Engineer: What kind of surface does this minibinder have to cover? The target is a Comamonas protein annotated as a twin-arginine translocation pathway signal, possibly just one domain of it.

Target sequence: MAKPLKYPGSDIEFHAEPSLLLAPFDIYDREESLGQELAAYDPNDPQQLLLLLDRYFFPCCDQASWSTAHKVMLTRSLQAALQSLQYDFAAPLEDSHDGCFYLPATWQIQAPRQFFLNAYSILVKRWVAAFATAGFSPMPAENLRHLA

Starting binder, 72 residues: PRRRITRRDALREYKALVADDDDDDDDDDDADIDPEPYEQFAWNLFLAMRQGRSEELLESYRRRRRRRRRRR

Predicted structure:
């Protein structure tokens, strides 16, 4: 049995879930800086979502020393959520006063599942070389479009 | 506890972590040429916070710091 994957540099088991994609977009404590930057983007536009992930998400994965296994785990968790009839894609997007989590106020994500499907497609394309080297074949995004 | 760790809290914890054994412990200079940058530390901490595990992760970093010190 393989050892559990850990947060890099720690003893703590790493578990991936779709909401990890949103960590770079949390503007709590940064409304006047990050919030102003992010307000210029429309996350419903797949090309602007690509720019958002390129600027704010993928560099952080590299800086955090994510391995291909970390990337695979996140991608699998997104695929599993997209295949599920029970997963509530709106829940991760809700502001949480008690959790101090806020997306930019101008972000009106119109179709939560479609947002995460667009992000999944971008992840699969961005990490294609790492996945090929690891022998991981993620389900194509077009195969997930019509599920649930 | 579900208390949110702010950016200021994370910076305070990071400064404490990297300066915690500032009592002339040379292992910090030799054992790890570059402790993870603040941005890497904060990123992992905020990811773990999404899952309610940030205190676990912070304590893991503190334990690893103590282990590096004791290798002397």
């Amino acid at each position: 049995m393989a050892k559990p994957l850990k947060y890099p540099g720690s003893d703590i088991e790493f578990h991936a879930e779709p909401s990890l994609l949103l960590a770079p977009f949390d503007i709590y404590d940064r409304e006047e800086s990050l919030g102003q930057e992010l307000a210029a983007y429309d996350p419903n536009d797949p090309q602007q979502l690509l720019l958002l992930l390129d600027r704010y998400f993928f560099p952080c994965c590299d800086q955090a020393s994510w391995s291909t296994a970390h990337k695979v785990m996140l991608t699998r968790s997104l695929q599993a959520a997209l295949q599920s009839l029970q997963y509530d894609f709106a829940a991760p997007l809700e502001d949480s006063h008690d959790g101090c989590f806020y997306l930019p106020a101008t972000w009106q994500i119109q179709a939560p599942r479609q947002f995460f499907l667009n992000a999944y497609s971008i992840l699969v394309k961005r990490w294609v070389a790492a996945f090929a080297t690891a022998g991981f074949s993620p389900m194509p995004a077009e195969n997930l479009r019509h599920l649930a | 506890p579900r208390r949110r760790i702010t950016r200021r809290d994370a910076l305070r914890e990071y400064k404490a972590l990297v300066a915690d054994d500032d009592d002339d412990d040379d292992d910090d200079d030799d054992a790890d040429i570059d402790p993870e940058p603040y941005e890497q530390f904060a990123w992992n901490l905020f990811l773990a916070m999404r899952q309610g595990r940030s205190e676990e992760l912070l304590e893991s970093y503190r334990r690893r710091r103590r282990r590096r010190r004791r290798r002397r």

Analyst: It is a mix of loops and helices, bearing aromatic, aliphatic and charged side chains. All the structures and binding effects here come from computer prediction, not laboratory measurement. The starting binder has no reliably modelled position on the target. Each variant is compared with the parent sequence, the best design up to that point.

Engineer: Should a variant with alanine in place of Glu56 and glutamate in place of Arg64, both in the binder's third helix, bind worse than the parent sequence?

Analyst: Yes, it is predicted to bind worse. Neither design docks reliably, so contacts cannot explain the difference.

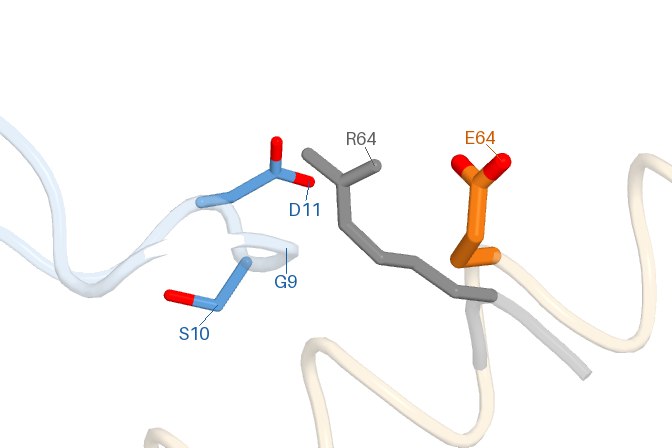
Glutamate in place of Arg64 near target Gly9, Ser10 and Asp11, with the old side chain gray, the new one orange and target residues blue. In every panel, a dashed line is a polar contact in that particular model; a bond that most other predictions lack is treated as absent in the text.

Engineer: What do leucine in place of Arg53 and alanine in place of Tyr61, in the same helix, do to binding?

Analyst: They weaken predicted binding. A positive charge and an aromatic ring go together, and without a settled pose I cannot say which matters.

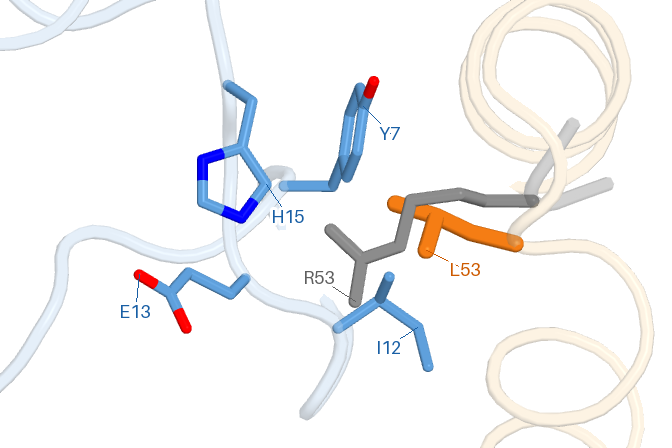
Leucine in place of Arg53, with target Tyr7, Ile12, Glu13 and His15.

Engineer: What would you anticipate from isoleucine in place of Arg50, in the second helix, with asparagine in place of Arg53?

Analyst: A predicted decline. Two long, positive side chains are lost, but the placement is still too uncertain to read contacts. The starting binder remains the parent sequence.

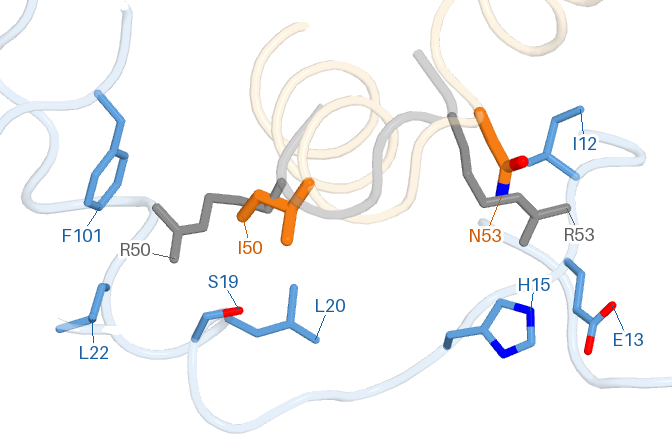
Isoleucine in place of Arg50 and asparagine in place of Arg53, with target Glu13, Leu20 and Phe101.

Engineer: Should I prioritize phenylalanine in place of Trp43, in the second helix, with leucine in place of Arg64?

Analyst: Yes, predicted binding rises, and a definite pose emerges. The binder's Phe43 nestles against target Phe57, Cys60, Cys61, Ala64 and Trp66, while its Leu64 rests on target Ser10. The smaller ring may fit that hydrophobic patch better than tryptophan, though the mutations cannot be credited separately. Both enter the parent sequence.

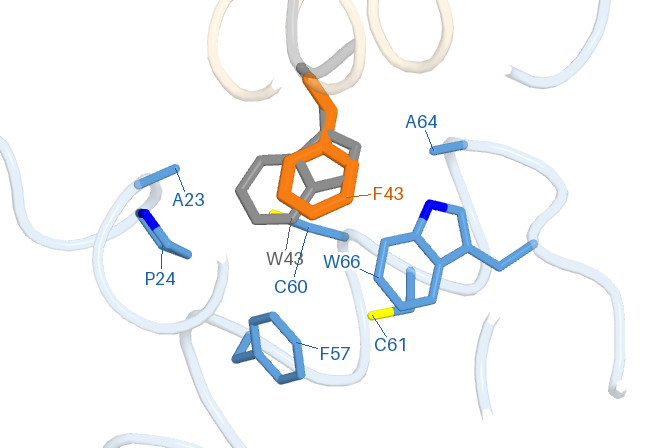
Phenylalanine in place of Trp43, with target Phe57, Cys60, Cys61, Ala64 and Trp66.

Engineer: In the third helix, are valine in place of Leu57 and serine in place of Leu64 enhancing, neutral or detrimental?

Analyst: Detrimental, by prediction, and the pose becomes uncertain again. Leu57 lies against target Tyr7 and Ile12, and Leu64 against target Ser10. Shortening both plausibly removes packing that holds this helix down.

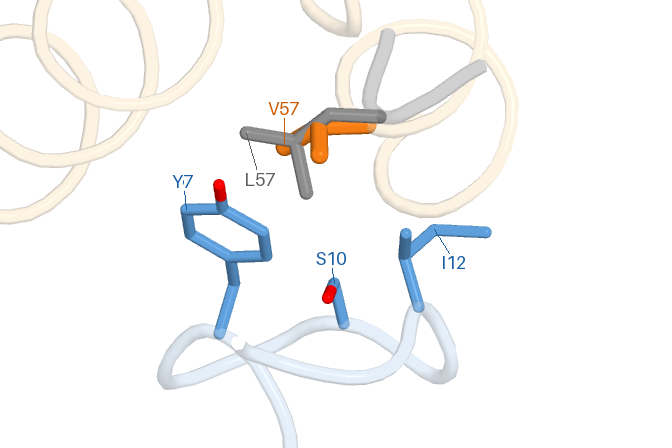
Valine in place of Leu57, with target Tyr7, Ser10 and Ile12.

Engineer: With tryptophan in place of Arg4, in a loop near the binder's start, and tyrosine in place of Arg63, in its third helix, is binding more or less avid?

Analyst: Less avid, the prediction suggests, with no dependable pose. In the parent sequence, Arg4 touches target Tyr28 and Gly99, and Arg63 forms a salt bridge with target Asp11. Tyrosine cannot supply that charge, which may be part of the cost.

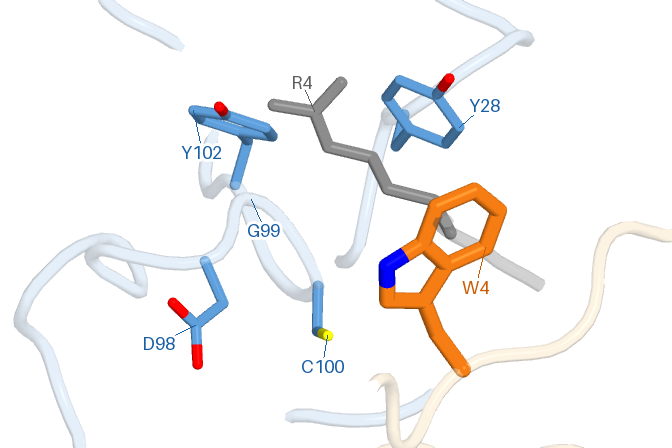
Tryptophan in place of Arg4, laid onto the earlier design's pose, with target Tyr28, Asp98 and Gly99.

Engineer: Should alanine in place of Arg4, with aspartate in place of Glu39 in the second helix, bind worse than the parent sequence?

Analyst: Yes, far worse in the prediction, and the docking is again unreliable. Both side chains shorten, so they may no longer reach their target partners: Tyr28 and Gly99 for Arg4, Gln63 for Glu39.

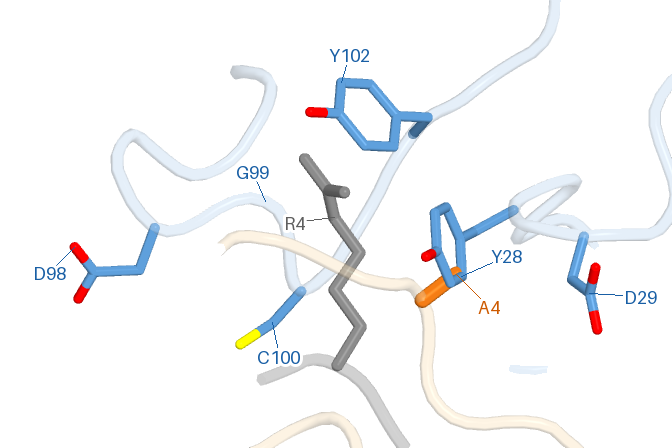
Alanine in place of Arg4, laid onto the earlier design's pose, with target Tyr28, Asp98 and Gly99.

Engineer: What does histidine in place of Gln51, in the second helix, do?

Analyst: It weakens computed binding. Glutamine hydrogen-bonds to target Tyr7, Glu17 and the His15 backbone, and touches Leu20. Histidine retains only Glu17. The binder's Arg50 and Arg53 also lose their bonds to the target backbone, though Arg50 gains one to target Ser19. A flexible amide seems to serve these scattered partners better than a rigid ring.

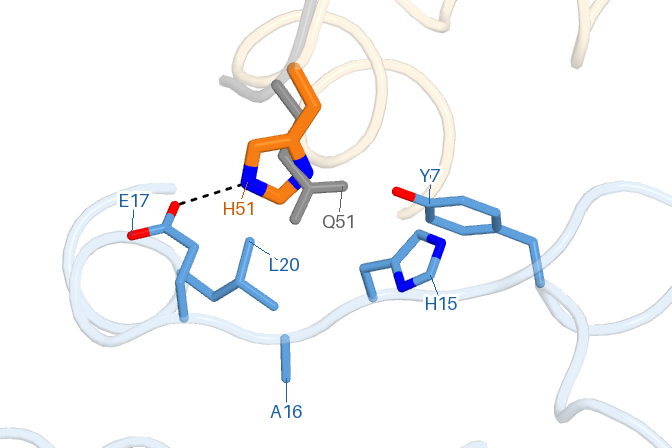
Histidine in place of Gln51, with target Tyr7, His15, Glu17 and Leu20.

Engineer: What do you expect from methionine in place of Gln40 and isoleucine in place of Asn44, along that helix?

Analyst: A decline in modelled binding. Methionine touches target Gln63 and Ala64 but loses glutamine's hydrogen bond to the Ala64 backbone. Isoleucine keeps asparagine's contact with target Tyr7 and adds Pro8 and Ala64, while the binder's Phe43 loses target Trp66. The extra nonpolar contact apparently fails to compensate.

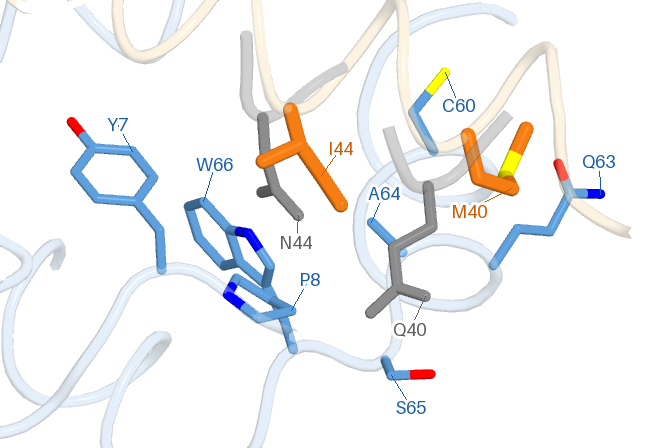
Methionine in place of Gln40 and isoleucine in place of Asn44, with target Tyr7, Pro8, Gln63 and Ala64.

Engineer: Does glutamate in place of Ala42, also in the second helix, deserve priority?

Analyst: Yes, predicted binding rises greatly, and it joins the parent sequence. Neither residue makes steady contact with the target, so the contacts leave the size of the gain unexplained. The effect may be indirect: the binder's Asn44 gains a hydrogen bond to the target Pro8 backbone and Leu47 reaches target Tyr7, while the third helix loses some contacts.

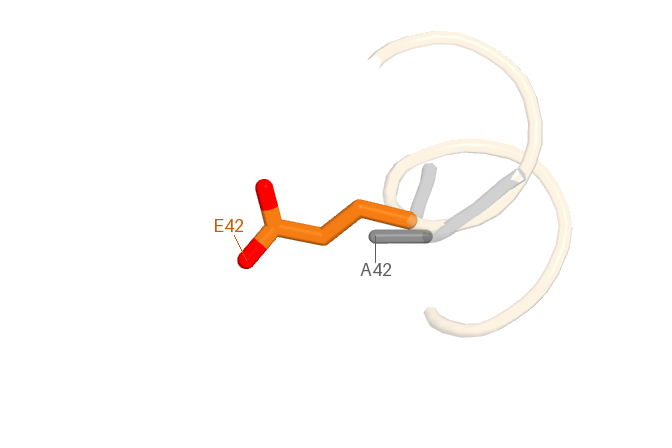
Glutamate in place of Ala42, with no target residue close enough to be drawn.

Engineer: How would you classify leucine in place of Phe46, in the second helix, with isoleucine in place of Leu57?

Analyst: Neutral, as predicted, so the parent sequence stays. Leucine touches target Ala23 just as phenylalanine does, and isoleucine keeps target Ile12 while adding Tyr7. Both swaps preserve hydrophobic character, which may be why little changes.

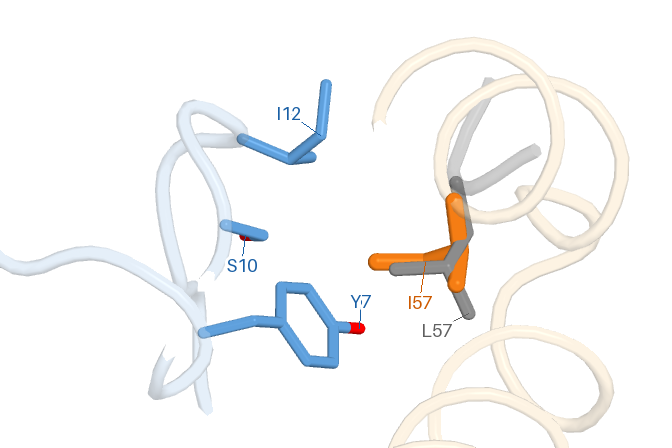
Isoleucine in place of Leu57, with target Tyr7, Ser10 and Ile12.

Engineer: After isoleucine in place of Phe43 and phenylalanine in place of Leu57, is binding more or less avid?

Analyst: It is predicted to be much less avid. Ile43 keeps target Cys60 and Ala64 and picks up Gln63, but loses Phe57, Cys61 and Trp66. The new ring at binder position 57 adds target Tyr7 and Ser10 to Ile12. I suspect the underfilled aromatic patch, although crowding by that ring could contribute.

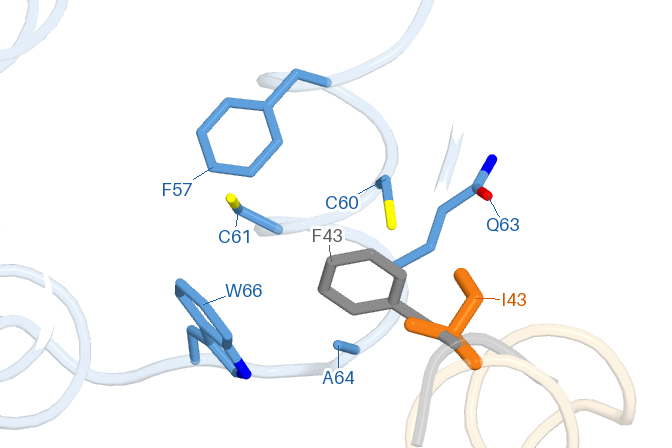
Isoleucine in place of Phe43, with target Phe57, Cys60, Cys61 and Trp66.

Engineer: Should alanine in place of Glu36 and leucine in place of Gln40, both in the second helix, bind worse than the parent sequence?

Analyst: Yes, the predicted loss is large. Position 36 has no steady target contact either way. Leu40 still touches target Ala64, but gives up Pro8 and the hydrogen bond to the Ala64 backbone. Methionine loses that bond too, suggesting the amide matters, though neither mutation appears alone.

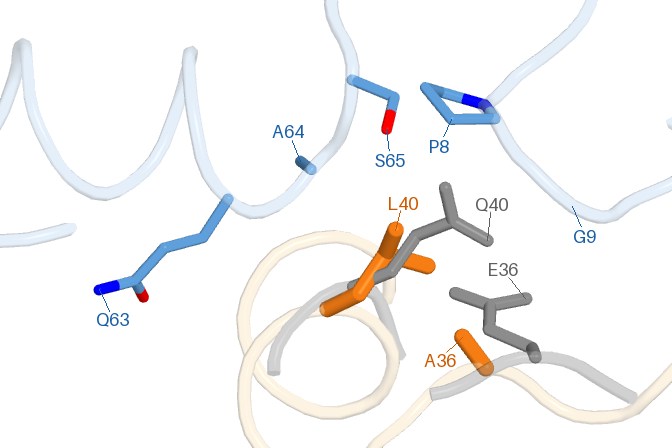
Leucine in place of Gln40 and alanine in place of Glu36, with target Pro8, Gln63 and Ala64.

Engineer: What does serine in place of Asn44 do by itself?

Analyst: It weakens predicted binding. Asparagine rests on target Tyr7 and hydrogen-bonds to the Pro8 backbone, whereas serine only grazes Tyr7 and Ala64. Serine is probably too short, and the earlier isoleucine has bulk but no side-chain donor.

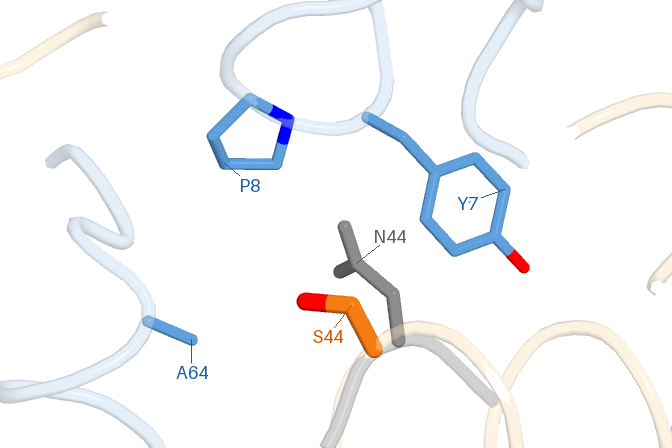
Serine in place of Asn44, with target Tyr7, Pro8 and Ala64.

Engineer: What would you anticipate from histidine in place of Arg4 and methionine in place of Arg50?

Analyst: A steep predicted decline, with no trustworthy pose. In the current parent sequence, Arg4 forms a salt bridge with target Asp98. Arg50 lies against target Ala23 and Phe101 and hydrogen-bonds to the Pro92 backbone. Histidine is shorter and mostly uncharged, and methionine cannot donate that bond, so either could be responsible.

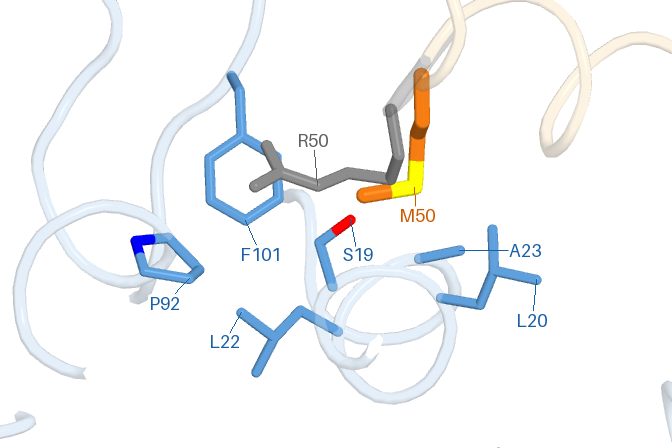
Methionine in place of Arg50, with target Ala23, Pro92 and Phe101.

Engineer: Should I prioritize alanine in place of Glu39 with glutamine in place of Phe46?

Analyst: Yes, computed binding rises, and both mutations pass into the parent sequence. Position 39 only brushes target Gln63 before and after, and position 46 stays against target Ala23. The contacts do not explain the gain, but position 46 appears not to need a ring.

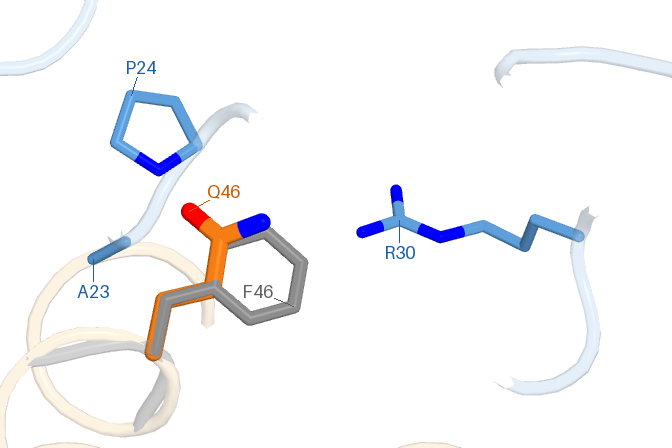
Glutamine in place of Phe46, with target Ala23, Pro24 and Arg30.

Engineer: Are glutamate in place of Phe43 and valine in place of Leu57 enhancing, neutral or detrimental?

Analyst: Strongly detrimental in the prediction. Like isoleucine, Glu43 loses target Phe57, Cys61 and Trp66, and it also brings a charge to a nonpolar patch. Val57 scarcely reaches target Ile12, where leucine sits snugly. Both mutations probably cost hydrophobic packing.

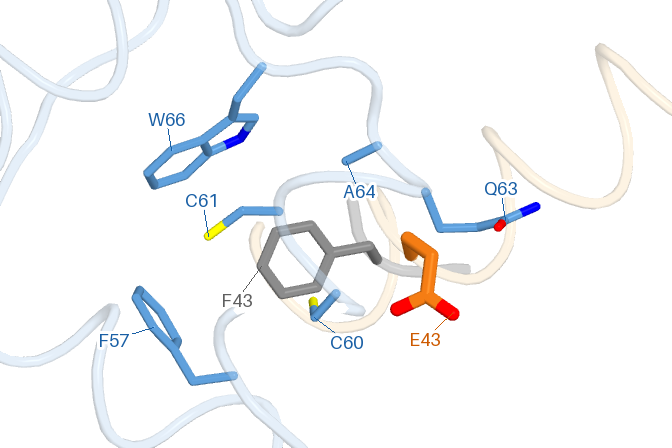
Glutamate in place of Phe43, with target Phe57, Cys60, Cys61 and Trp66.

Engineer: With only leucine in place of Arg53, does the binder hold on more or less avidly?

Analyst: Less avidly, according to the prediction. Arginine hydrogen-bonds to the target Glu13 backbone, while leucine just skims target Tyr7 and Ile12. Contacts also shift around the binder's Arg4, Gln40 and Asn44. Together with the earlier leucine and asparagine variants, this suggests that the position needs a long hydrogen-bond donor.

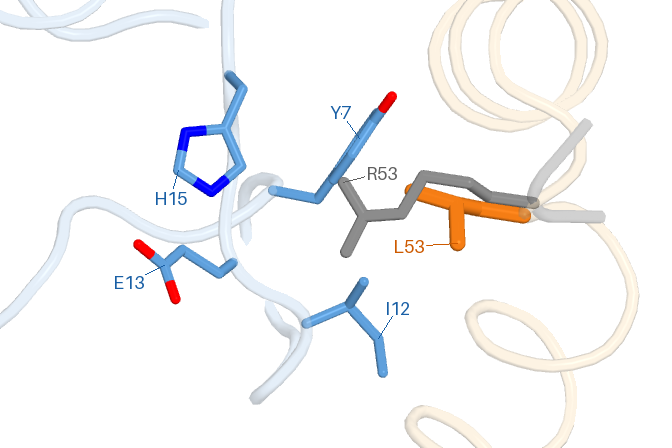
Leucine in place of Arg53, with target Tyr7, Ile12, Glu13 and His15.

Engineer: Which design comes out best overall?

Analyst: The one carrying Ala39, Glu42, Phe43, Gln46 and Leu64. It is predicted to bind far better than the starting binder, with a confidently modelled interface.

Final binder: PRRRITRRDALREYKALVADDDDDDDDDDDADIDPEPYAQFEFNLQLAMRQGRSEELLESYRRLRRRRRRRR

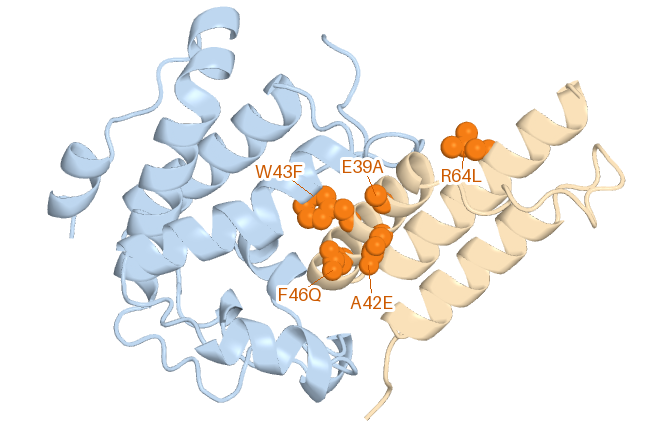
The whole final complex, with the target pale blue, the binder pale orange and side chains that differ from the start as orange spheres.

Engineer: So what does this target want from a binder?

Analyst: The predictions favor a hydrophobic anchor on the second helix: Phe43 against the target's Phe57 and Trp66 patch, with Leu47 beside it on target Leu20 and Trp66. Around it they favor side chains that can hydrogen-bond to the target backbone, namely Gln40, Asn44, Arg50, Gln51 and Arg53.

On the third helix, they favor leucine or isoleucine at 57 against target Ile12, and leucine at 64 against target Ser10. The binder's Arg63 and Arg67 pair with target Asp11, and Arg4 and Arg8 meet target Asp98 and Asp29. Glu42 is favored without steady contact, as are Ala39 and Gln46 together.

Several of these preferences rest on paired mutations. With that caveat, the predictions argue against isoleucine or glutamate at 43, valine at 57, replacing Arg4, and trading the hydrogen-bonding side chains for nonpolar or shorter ones.